# Recognition of a Helical Face on the Repressor CsiR by a Three-Helix Minibinder

A glutamate stands near the middle of the site studied here, on a helix of the target, with an arginine close by and small, mostly nonpolar residues on the neighbouring helices. An acidic group in such a setting asks something specific of any partner: a hydrogen bond or a positive charge can satisfy it, while another negative charge cannot. The target is CsiR, a helix-turn-helix transcriptional repressor from Rhodobacterales. The binder is a minibinder of 84 residues.

Target sequence: MPNDTAAPPKKTLCREDLRARILRGDLAPGAELDETRLAGDYGLSRTPLREVFRALAGQGYLSLQSNRGTRVAALDTEVLRGLFQAAPLILAGTARLAAQNRTAGQIAALKSVQRALAQAIAAEDAPRAALEDHGFHTLVGEMAGNAYLAQALDRMLVDLTRLGQGLYRPETKKARKLLKKALQQHEALIVAIESQDPEEAVAVALAHWSLSQDEITRALTPDPVPHDIAPVPQV

Starting binder sequence: GLYEKAIADFRAALGKLEHGEPFDVSDFVRMAAKHAKAFADAGDKEAEQIIISLIEEMGKAETKEEKKEVLEKHIKKLEEQARS

A model of the two together, with the target as the first chain:
């Protein structure tokens, strides 16, 4: 039967493609999705497309509202405040457990993802770099070996990846230096986790979070800003 | 079991390459690492090592043909190991 090597189901391809488009910014926060157009684009009828939408909404990628259609999850002030409060707790716990619980296969995969991220940056492929960065942190979450922590991290990364894309579009010497520092922090995190050093892994993860928080804050204060636009929230 | 799940997922990935579908190495190695961990948890170090080699070689493969060869080689190794 040809299905031993058959193509993935259309629903799975649609779900994965929409997820990637959201993470890399092709589908903007708050954007309304055209159900008819998407059904046509992916060769799906309404029912399987709605199943994809429900799955993505359950993971935090989409918002489903009766009478309001389907929208990409927003990144409003309440989201930012909750994220900045929770992120250091989740990231530190994740890093500690990853250093304690990592397997050799997971380290091999993490190094491969880091290589792909570096290649995307060298190629100036910011959308790809965002996806590789997302995958890097997702894998660290899996290495923690705790389903609750991995799920919490996964939900948070939906927002963090979208907020952090500016890091991969450096326009100044200072921005390029920050990107290089972020990559070095990834390398340091790999070393700490591989060496099974939980305290160092936590320290690196929190330093990396501080860099990410600074970049998010910078990206949310564009110049010029119209009078009626609220300033970037800080916690 | 563990062998059947891993081989099925790796054959699905091979199918993507054979049909010219987009193939994301980073998604693949993350999935492969889950299988390697399952084997490690079960105490099957031979299967775990086969998958670690797969992850490393897949990360270095540059062309679609190289990636197909790496997958075919390691699927065969896992099938052989499953019979032992």
């Amino acid at each position: 039967m040809p299905n031993d090597t058959a193509a993935p189901p259309k629903k799975t391809l649609c779900r994965e493609d929409l997820r990637a488009r959201i993470l890399r910014g092709d589908l903007a926060p708050g954007a309304e999705l055209d159900e008819t157009r998407l059904a046509g684009d992916y060769g799906l009828s309404r029912t399987p497309l709605r199943e994809v939408f429900r799955a993505l909404a359950g993971q935090g990628y989409l918002s489903l509202q009766s009478n309001r259609g389907t929208r990409v999850a927003a990144l409003d002030t309440e989201v930012l405040r909750g994220l900045f409060q929770a992120a250091p707790l989740i990231l530190a716990g994740t890093a500690r457990l990853a250093a304690q619980n990592r397997t050799a296969g997971q380290i091999a995969a993490l190094k491969s993802v880091q290589r792909a991220l570096a290649q995307a940056i060298a190629a100036e492929d910011a959308p790809r770099a965002a996806l590789e960065d997302h995958g890097f942190h997702t894998l660290v979450g899996e290495m923690a070996g705790n389903a609750y922590l991995a799920q919490a991290l996964d939900r948070m990364l939906v927002d963090l990846t979208r907020l952090g894309q500016g890091l991969y579009r450096p326009e100044t010497k200072k921005a390029r230096k920050l990107l290089k520092k972020a990559l070095q922090q990834h390398e340091a995190l790999i070393v700490a986790i591989e060496s099974q050093d939980p305290e160092e892994a936590v320290a690196v993860a929190l330093a990396h979070w501080s860099l990410s928080q600074d970049e998010i804050t910078r990206a949310l204060t564009p110049d010029p800003v119209p009078h009626d636009i609220a300033p970037v929230p800080q916690v | 079991g563990l062998y059947e799940k891993a081989i099925a997922d790796f054959r699905a990935a091979l199918g993507k390459l054979e049909h010219g579908e987009p193939f994301d190495v980073s998604d693949f190695v993350r999935m492969a690492a889950k299988h390697a961990k399952a084997f490690a948890d079960a105490g099957d170090k031979e299967a775990e090592q086969i998958i670690i080699s797969l992850i490393e070689e897949m990360g270095k493969a540059e062309t679609k043909e190289e990636k197909k060869e790496v997958l075919e080689k390691h699927i065969k190794k896992l099938e052989e190991q499953a019979r032992s």

The glutamate is Glu132 of the target. In the starting model, Ser26 of the binder, on its second helix, formed a hydrogen bond with it. Further along the same helix, Arg30 made a salt bridge with the target's Glu142 and packed on Thr138 and Leu139, while Val29 and Ala33 lay against the target's helices. From the binder's third helix, Ile52 and Ile55 covered a shallow patch around Ala104, Gly105, Ala108 and Ala109. The target's N-terminal segment, including Pro8 and Leu13, bordered the binder's first helix and the loop after it.

The structures were all modelled, and each gain or loss in binding is a computed forecast, not a laboratory result. Each variant was built on the best design available at that point, called the template.

## E21Y

The first mutation fell in the loop between the binder's first and second helices. Glu21 made only slight contact with the target's Pro8. With E21Y in place, the binder's engagement with the target was predicted to be enhanced, and the variant became the template. Tyr21 packed on Pro8 and Leu13. Elsewhere, Leu14 now met Thr5, Lys16 formed a salt bridge with the target's Glu16, and His19 reached Ala7. An aromatic ring probably suited this nonpolar corner better than a carboxylate did, although the accompanying contacts may have contributed.

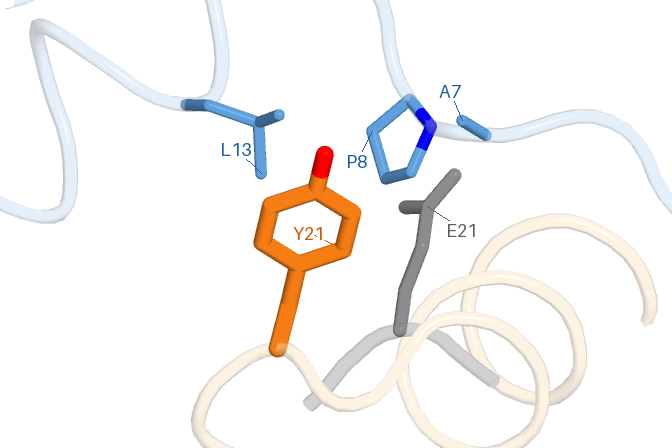
E21Y in close-up, with the old side chain in gray, the new one in orange and the target's Ala7, Pro8 and Leu13 in blue. Dashes in these pictures mark polar contacts in a single prediction; the text counts only contacts that most of the models share.

## I52T

Ile52, on the binder's third helix, packed on Ala104 and Gly105 of the target. The mutation replaced it with threonine, which is smaller and more polar. Once I52T was made, the interaction with the target was predicted to be undermined, so the template kept its isoleucine. Thr52 made only light contact with Gly105 and Ala108. The likely reason was lost hydrophobic surface against a patch that offered little else to hold.

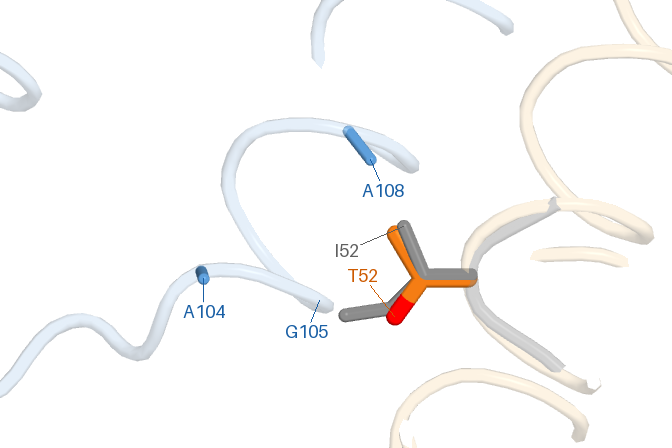
I52T in close-up, with the target's Ala104, Gly105 and Ala108.

## K16Y

Lys16, on the binder's first helix, packed on Pro8 and formed a salt bridge with the target's Glu16. Tyrosine took its place. In the prediction, K16Y appeared to have no effect on binding to the target, and the template stayed unchanged. Tyr16 packed on Pro8, Leu13 and Glu16 and formed a hydrogen bond with Glu16, while the backbone hydrogen bond from the binder's Ser26 to Glu132 disappeared. The new ring contacts and hydrogen bond may have made up for the missing salt bridge.

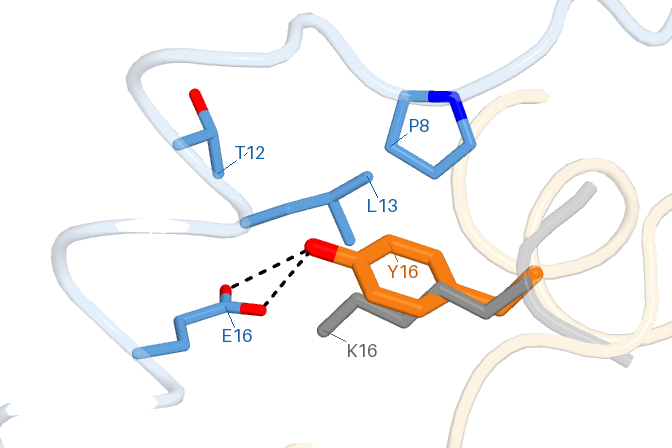
K16Y in close-up, with the target's Pro8, Thr12, Leu13 and Glu16.

## Y21K

This variant returned to the loop, where Tyr21 of the template packed on Pro8 and Leu13, and put lysine there. Assuming the binder acquired Y21K, the complex was predicted to be less stable, and Tyr21 was retained. Lys21 still packed on Leu13 but no longer on Pro8. Backbone hydrogen bonds from Ser26 to Glu132 and from Ile55 to Ser112 were also lost. A flexible, charged chain was probably a poorer match than an aromatic ring for this nonpolar spot.

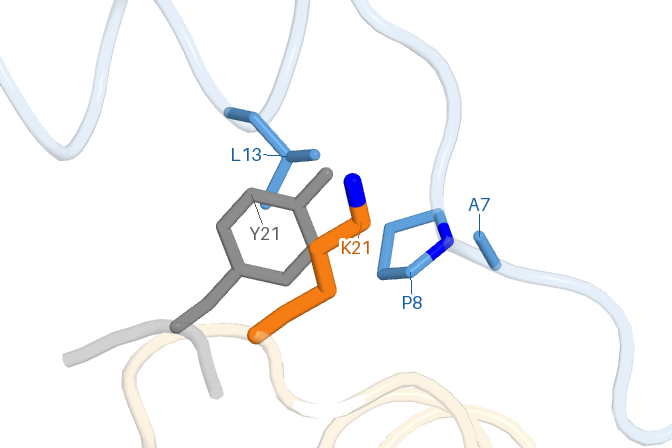
Y21K in close-up, with the target's Ala7, Pro8 and Leu13.

## E18M

Glu18, on the binder's first helix, lay at the margin of the interface, in slight contact with the target's Asn3 and Thr5. Methionine replaced it. What E18M produced, where the target was concerned, was unaltered binding by prediction, and the template was kept. Met18 grazed Thr5 alone. With so little contact before or after, the side chain probably had little influence here.

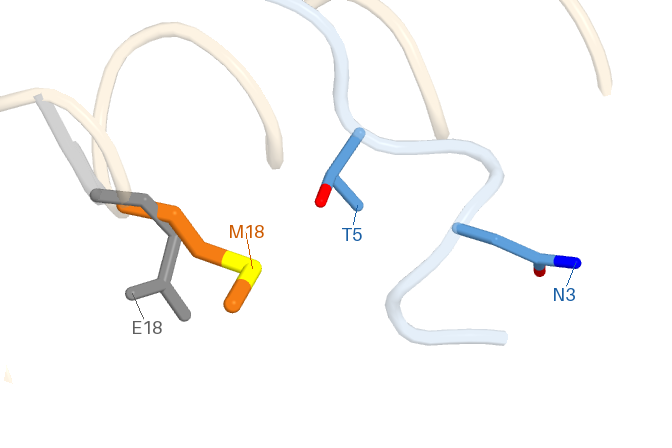
E18M in close-up, with the target's Asn3 and Thr5.

## K60Y

Lys60, near the end of the binder's third helix, packed on Arg115 of the target. The mutation exchanged this positive chain for a neutral aromatic one. With K60Y, engagement with the target was predicted to be preserved, and the template did not change. Tyr60 also packed on Arg115, and the neighbouring Glu62 of the binder gained a contact with Gln119. Either side chain could evidently cover the arginine in the model, which may be why the exchange was neutral.

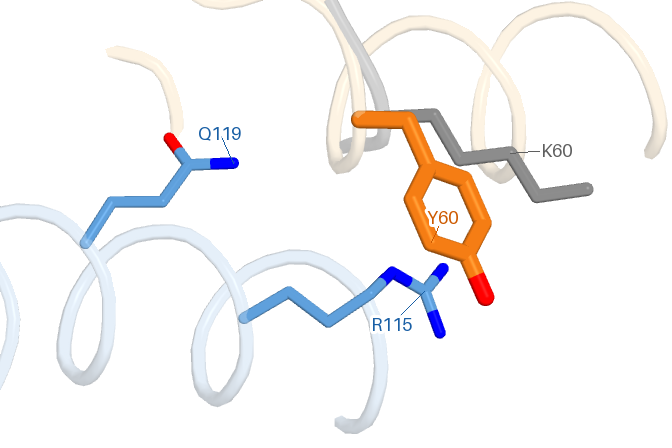
K60Y in close-up, with the target's Arg115 and Gln119.

## A61I

Ala61 followed in the loop after the third helix, where it just brushed Gln119 of the target. Isoleucine added bulk. Once A61I was made, the interaction was predicted to be preserved as in the template, which was carried on without it. Ile61 brushed Gln119 no more closely than alanine had, though Glu62 again gained contact with that residue. The extra hydrophobic surface probably found little on the target to cover.

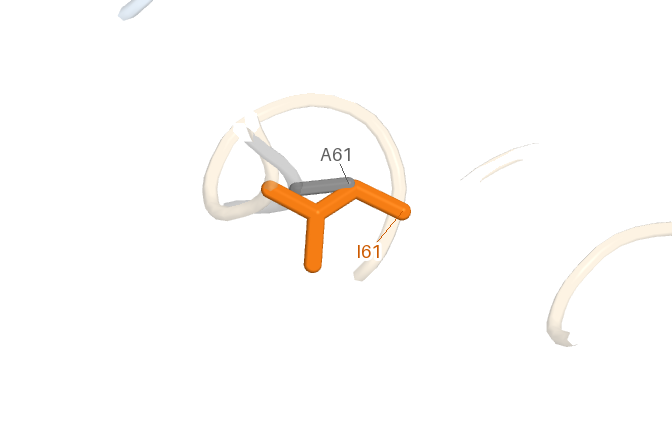
A61I in close-up, where no target residue lies close enough to be drawn.

## R30V

Arg30, on the binder's second helix, combined two roles: it packed on Thr138 and Leu139 and formed a salt bridge with the target's Glu142. Valine could offer only a short, uncharged side chain. R30V appeared to impair binding to the target severely in the prediction, and Arg30 stayed in the template. Val30 kept the contact with Leu139 but lost Thr138 and the salt bridge. The loss of both charge and reach probably explained the large decline.

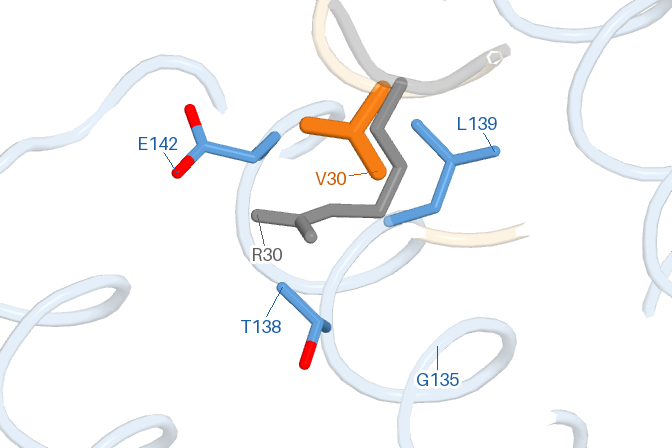
R30V in close-up, with the target's Gly135, Thr138, Leu139 and Glu142.

## K16R

Position 16 was then given a different positive side chain. Lys16 of the template packed on Pro8 and paired with the target's Glu16. Assuming the binder acquired K16R, the complex was predicted to be as stable as before, and lysine was kept. Arg16 reproduced both contacts, and Tyr21 additionally packed on Ala7. Preserved charge probably accounted for the neutral result.

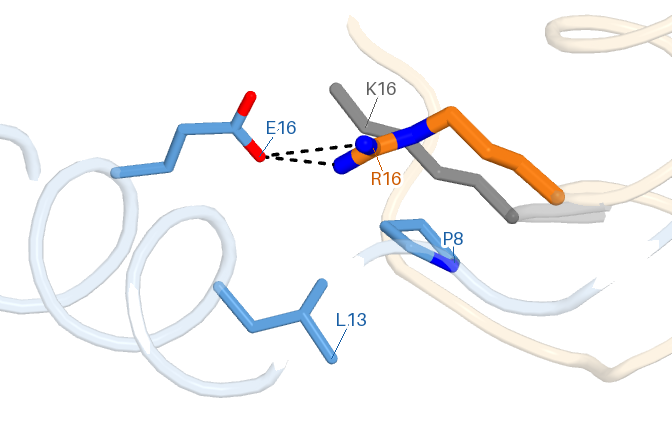
K16R in close-up, with the target's Pro8, Leu13 and Glu16.

## L14Q

Leu14, on the binder's first helix, packed on Thr5 in the target's N-terminal segment. Glutamine replaced it with a polar chain. What L14Q produced was, by prediction, unaltered binding, and the template remained as it was. Gln14 lost Thr5 and only skimmed Asp4. The leucine's single contact was probably worth little.

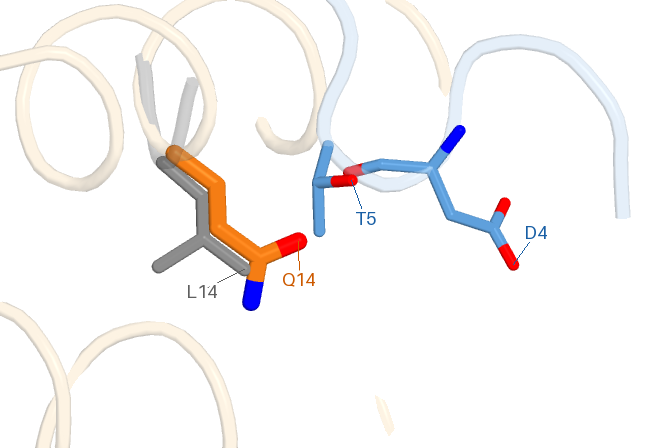
L14Q in close-up, with the target's Asp4 and Thr5.

## S26H

Ser26, on the binder's second helix, packed on Val113 and Gly135 and made hydrogen bonds to Glu132 through both its backbone and its side chain. Histidine introduced a much larger, aromatic group. With S26H, engagement with the target was predicted to be badly impaired, and serine was retained. His26 packed on Val113, Leu131 and Gly135, but both hydrogen bonds to Glu132 were gone. Contacts from His19 to Ala6 and from Val25 to Ala116 were lost as well, while Tyr21 gained Ala7. The larger side chain probably cost more in hydrogen bonding than it returned in packing.

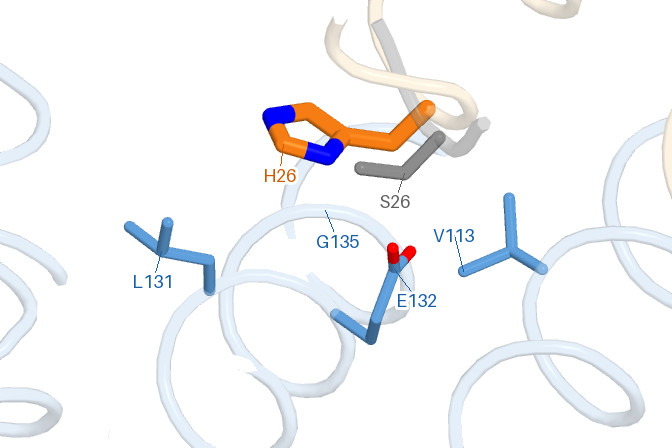
S26H in close-up, with the target's Val113, Leu131, Glu132 and Gly135.

## D24Y

Asp24 sat in the loop just before the second helix, its negative charge close to that of the target's Glu132. Tyrosine removed the charge and supplied a ring. Once D24Y was made, the interaction with the target was predicted to be strengthened, and this variant became the new template, now carrying both Tyr21 and Tyr24. Tyr24 packed on Arg128, Leu131 and Glu132, and the backbone of Phe23 gained a hydrogen bond to Arg128. Relief of the like charge and the added aromatic contact both probably helped; this single variant could not separate them.

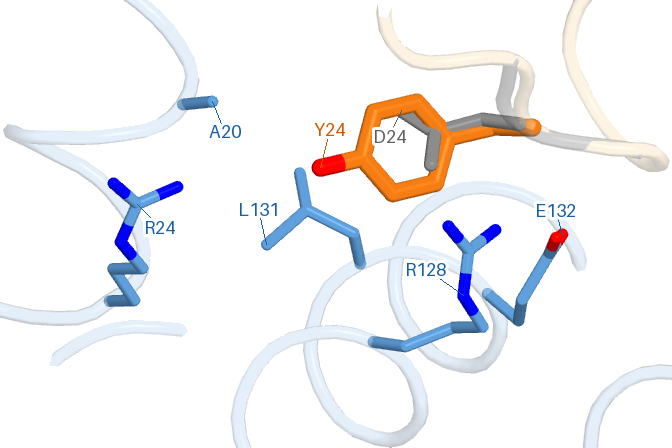
D24Y in close-up, with the target's Ala20, Arg24, Arg128, Leu131 and Glu132.

## A61I beside Tyr24

The isoleucine mutation was made again, this time in the template containing Tyr24. Ala61 still only brushed Gln119. A61I once more appeared, in the prediction, to have no effect on binding to the target, and alanine stayed. Ile61 made the same faint contact, Glu62 gained Gln119, and Leu14 lost Thr5. As before, the added bulk probably met too little of the target to matter.

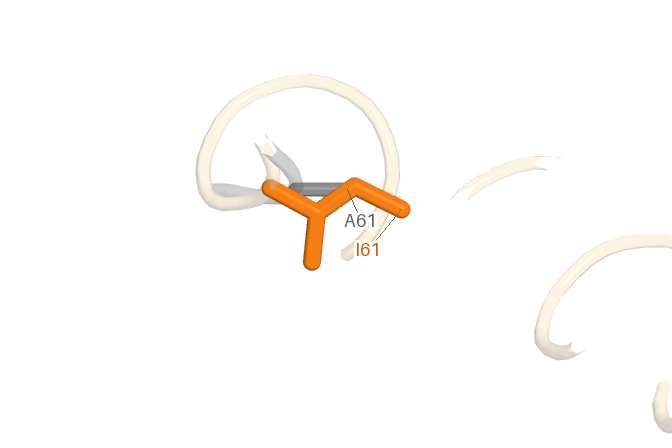
A61I in the template with Tyr24, where no target residue lies close enough to be drawn.

## H19N

His19, at the end of the binder's first helix, packed on Ala6 and Ala7 of the target. Asparagine was smaller and lacked the ring. Assuming the binder acquired H19N, the complex was predicted to be as stable as before, and the template kept histidine. Asn19 made only light contact with Thr5 and Ala7, while Tyr21 gained a contact with Ala7. That gain may have offset the weaker contact at position 19.

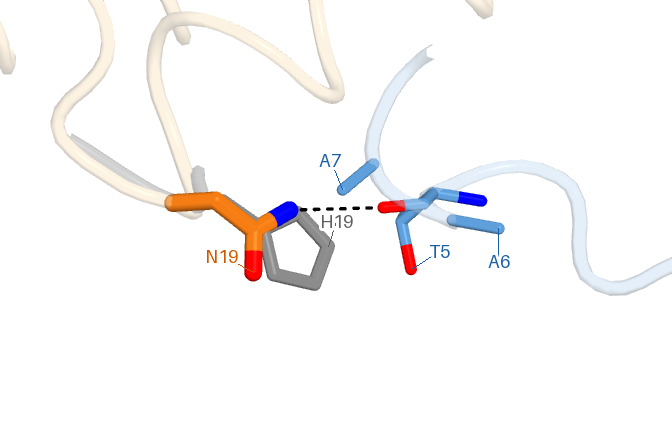
H19N in close-up, with the target's Thr5, Ala6 and Ala7.

## H19F

The same histidine, with the same two alanine contacts, was next replaced by phenylalanine, a nonpolar ring. What H19F produced, where the target was concerned, was again unaltered binding by prediction, and His19 remained. Phe19 packed on Ala6 and Ala7 just as histidine had, though Glu18 lost its hydrogen bond to Thr5. The similar packing of the two rings probably explained the similar result.

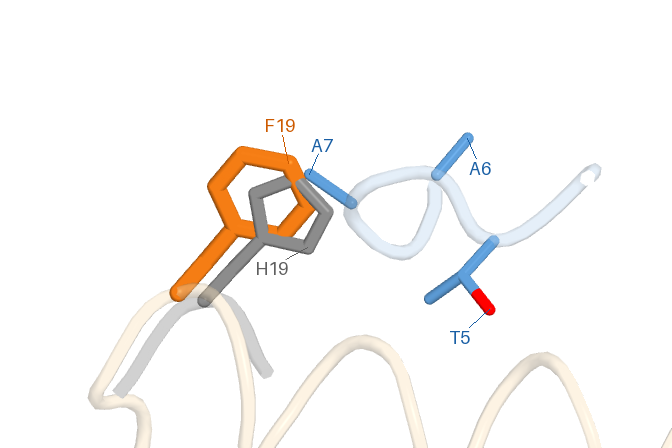
H19F in close-up, with the target's Thr5, Ala6 and Ala7.

## S26Q

The last variant returned to Ser26, which still packed on Val113 and Gly135 and still made its paired hydrogen bonds to Glu132. Glutamine was polar too, but longer. With S26Q, engagement with the target was predicted to be impaired, and the template stood. Gln26 packed on Val113, Leu131 and Gly135, yet neither hydrogen bond to Glu132 survived. Contacts from Tyr21 to Pro8, Tyr24 to Arg128 and the Phe23 backbone to Arg128 also vanished. Polarity alone was evidently not enough; the greater size probably disturbed the fit.

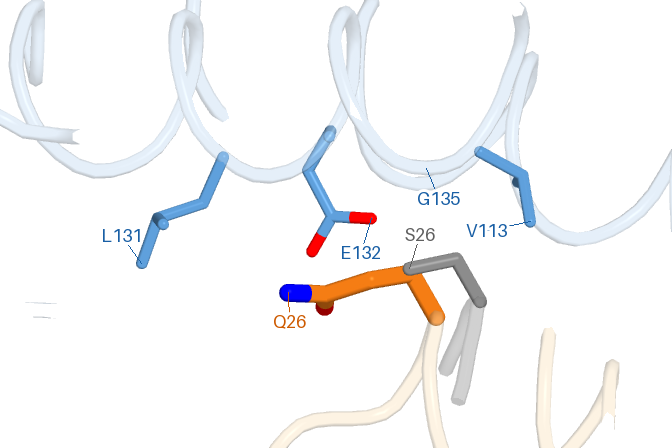
S26Q in close-up, with the target's Val113, Leu131, Glu132 and Gly135.

## The Final Design

The best design overall was the template carrying E21Y and D24Y, predicted to bind far better than the starting binder.

Final binder sequence: GLYEKAIADFRAALGKLEHGYPFYVSDFVRMAAKHAKAFADAGDKEAEQIIISLIEEMGKAETKEEKKEVLEKHIKKLEEQARS

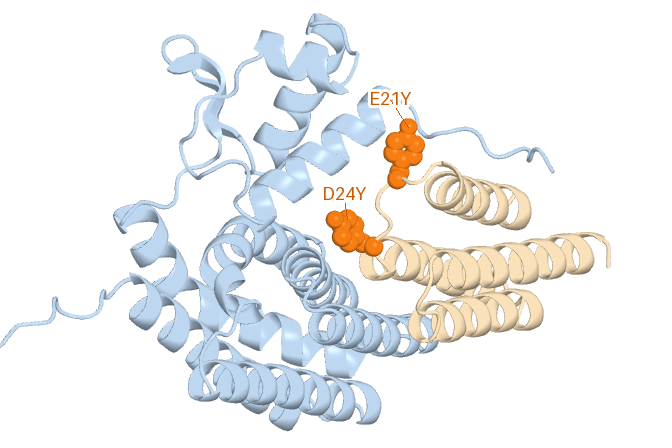
The whole final complex, with the target in pale blue, the binder in pale orange, and the side chains that differ from the start, Tyr21 and Tyr24, as orange spheres.

## What This Target Wants from a Binder

The predictions favored a binder whose second helix addressed the target's two glutamates differently. Near Glu132, position 26 called for a small serine able to hydrogen-bond; histidine and glutamine both lost those bonds and were predicted to bind less well. Near Glu142, position 30 called for a long, positive side chain, and arginine was far better than valine.

In the loop before that helix, aromatic residues were favored. Tyrosine at position 21 was predicted to outperform both glutamate and lysine beside Pro8 and Leu13. Tyrosine at position 24 improved on aspartate beside Arg128, Leu131 and Glu132, though whether the ring or the lost negative charge mattered more remained open. On the third helix, position 52 favored a hydrophobic isoleucine over threonine against Ala104 and Gly105.

Other positions were forgiving. At position 16, lysine, arginine and tyrosine were predicted to be equivalent, each with a polar or charged link to the target's Glu16. The substitutions tried at 14, 18, 19, 60 and 61 also changed little, so these sites offered freedom more than leverage. The choices to avoid were bulk at position 26, loss of charge and reach at 30, a negative charge at 24, and a charged chain at 21 in place of the ring.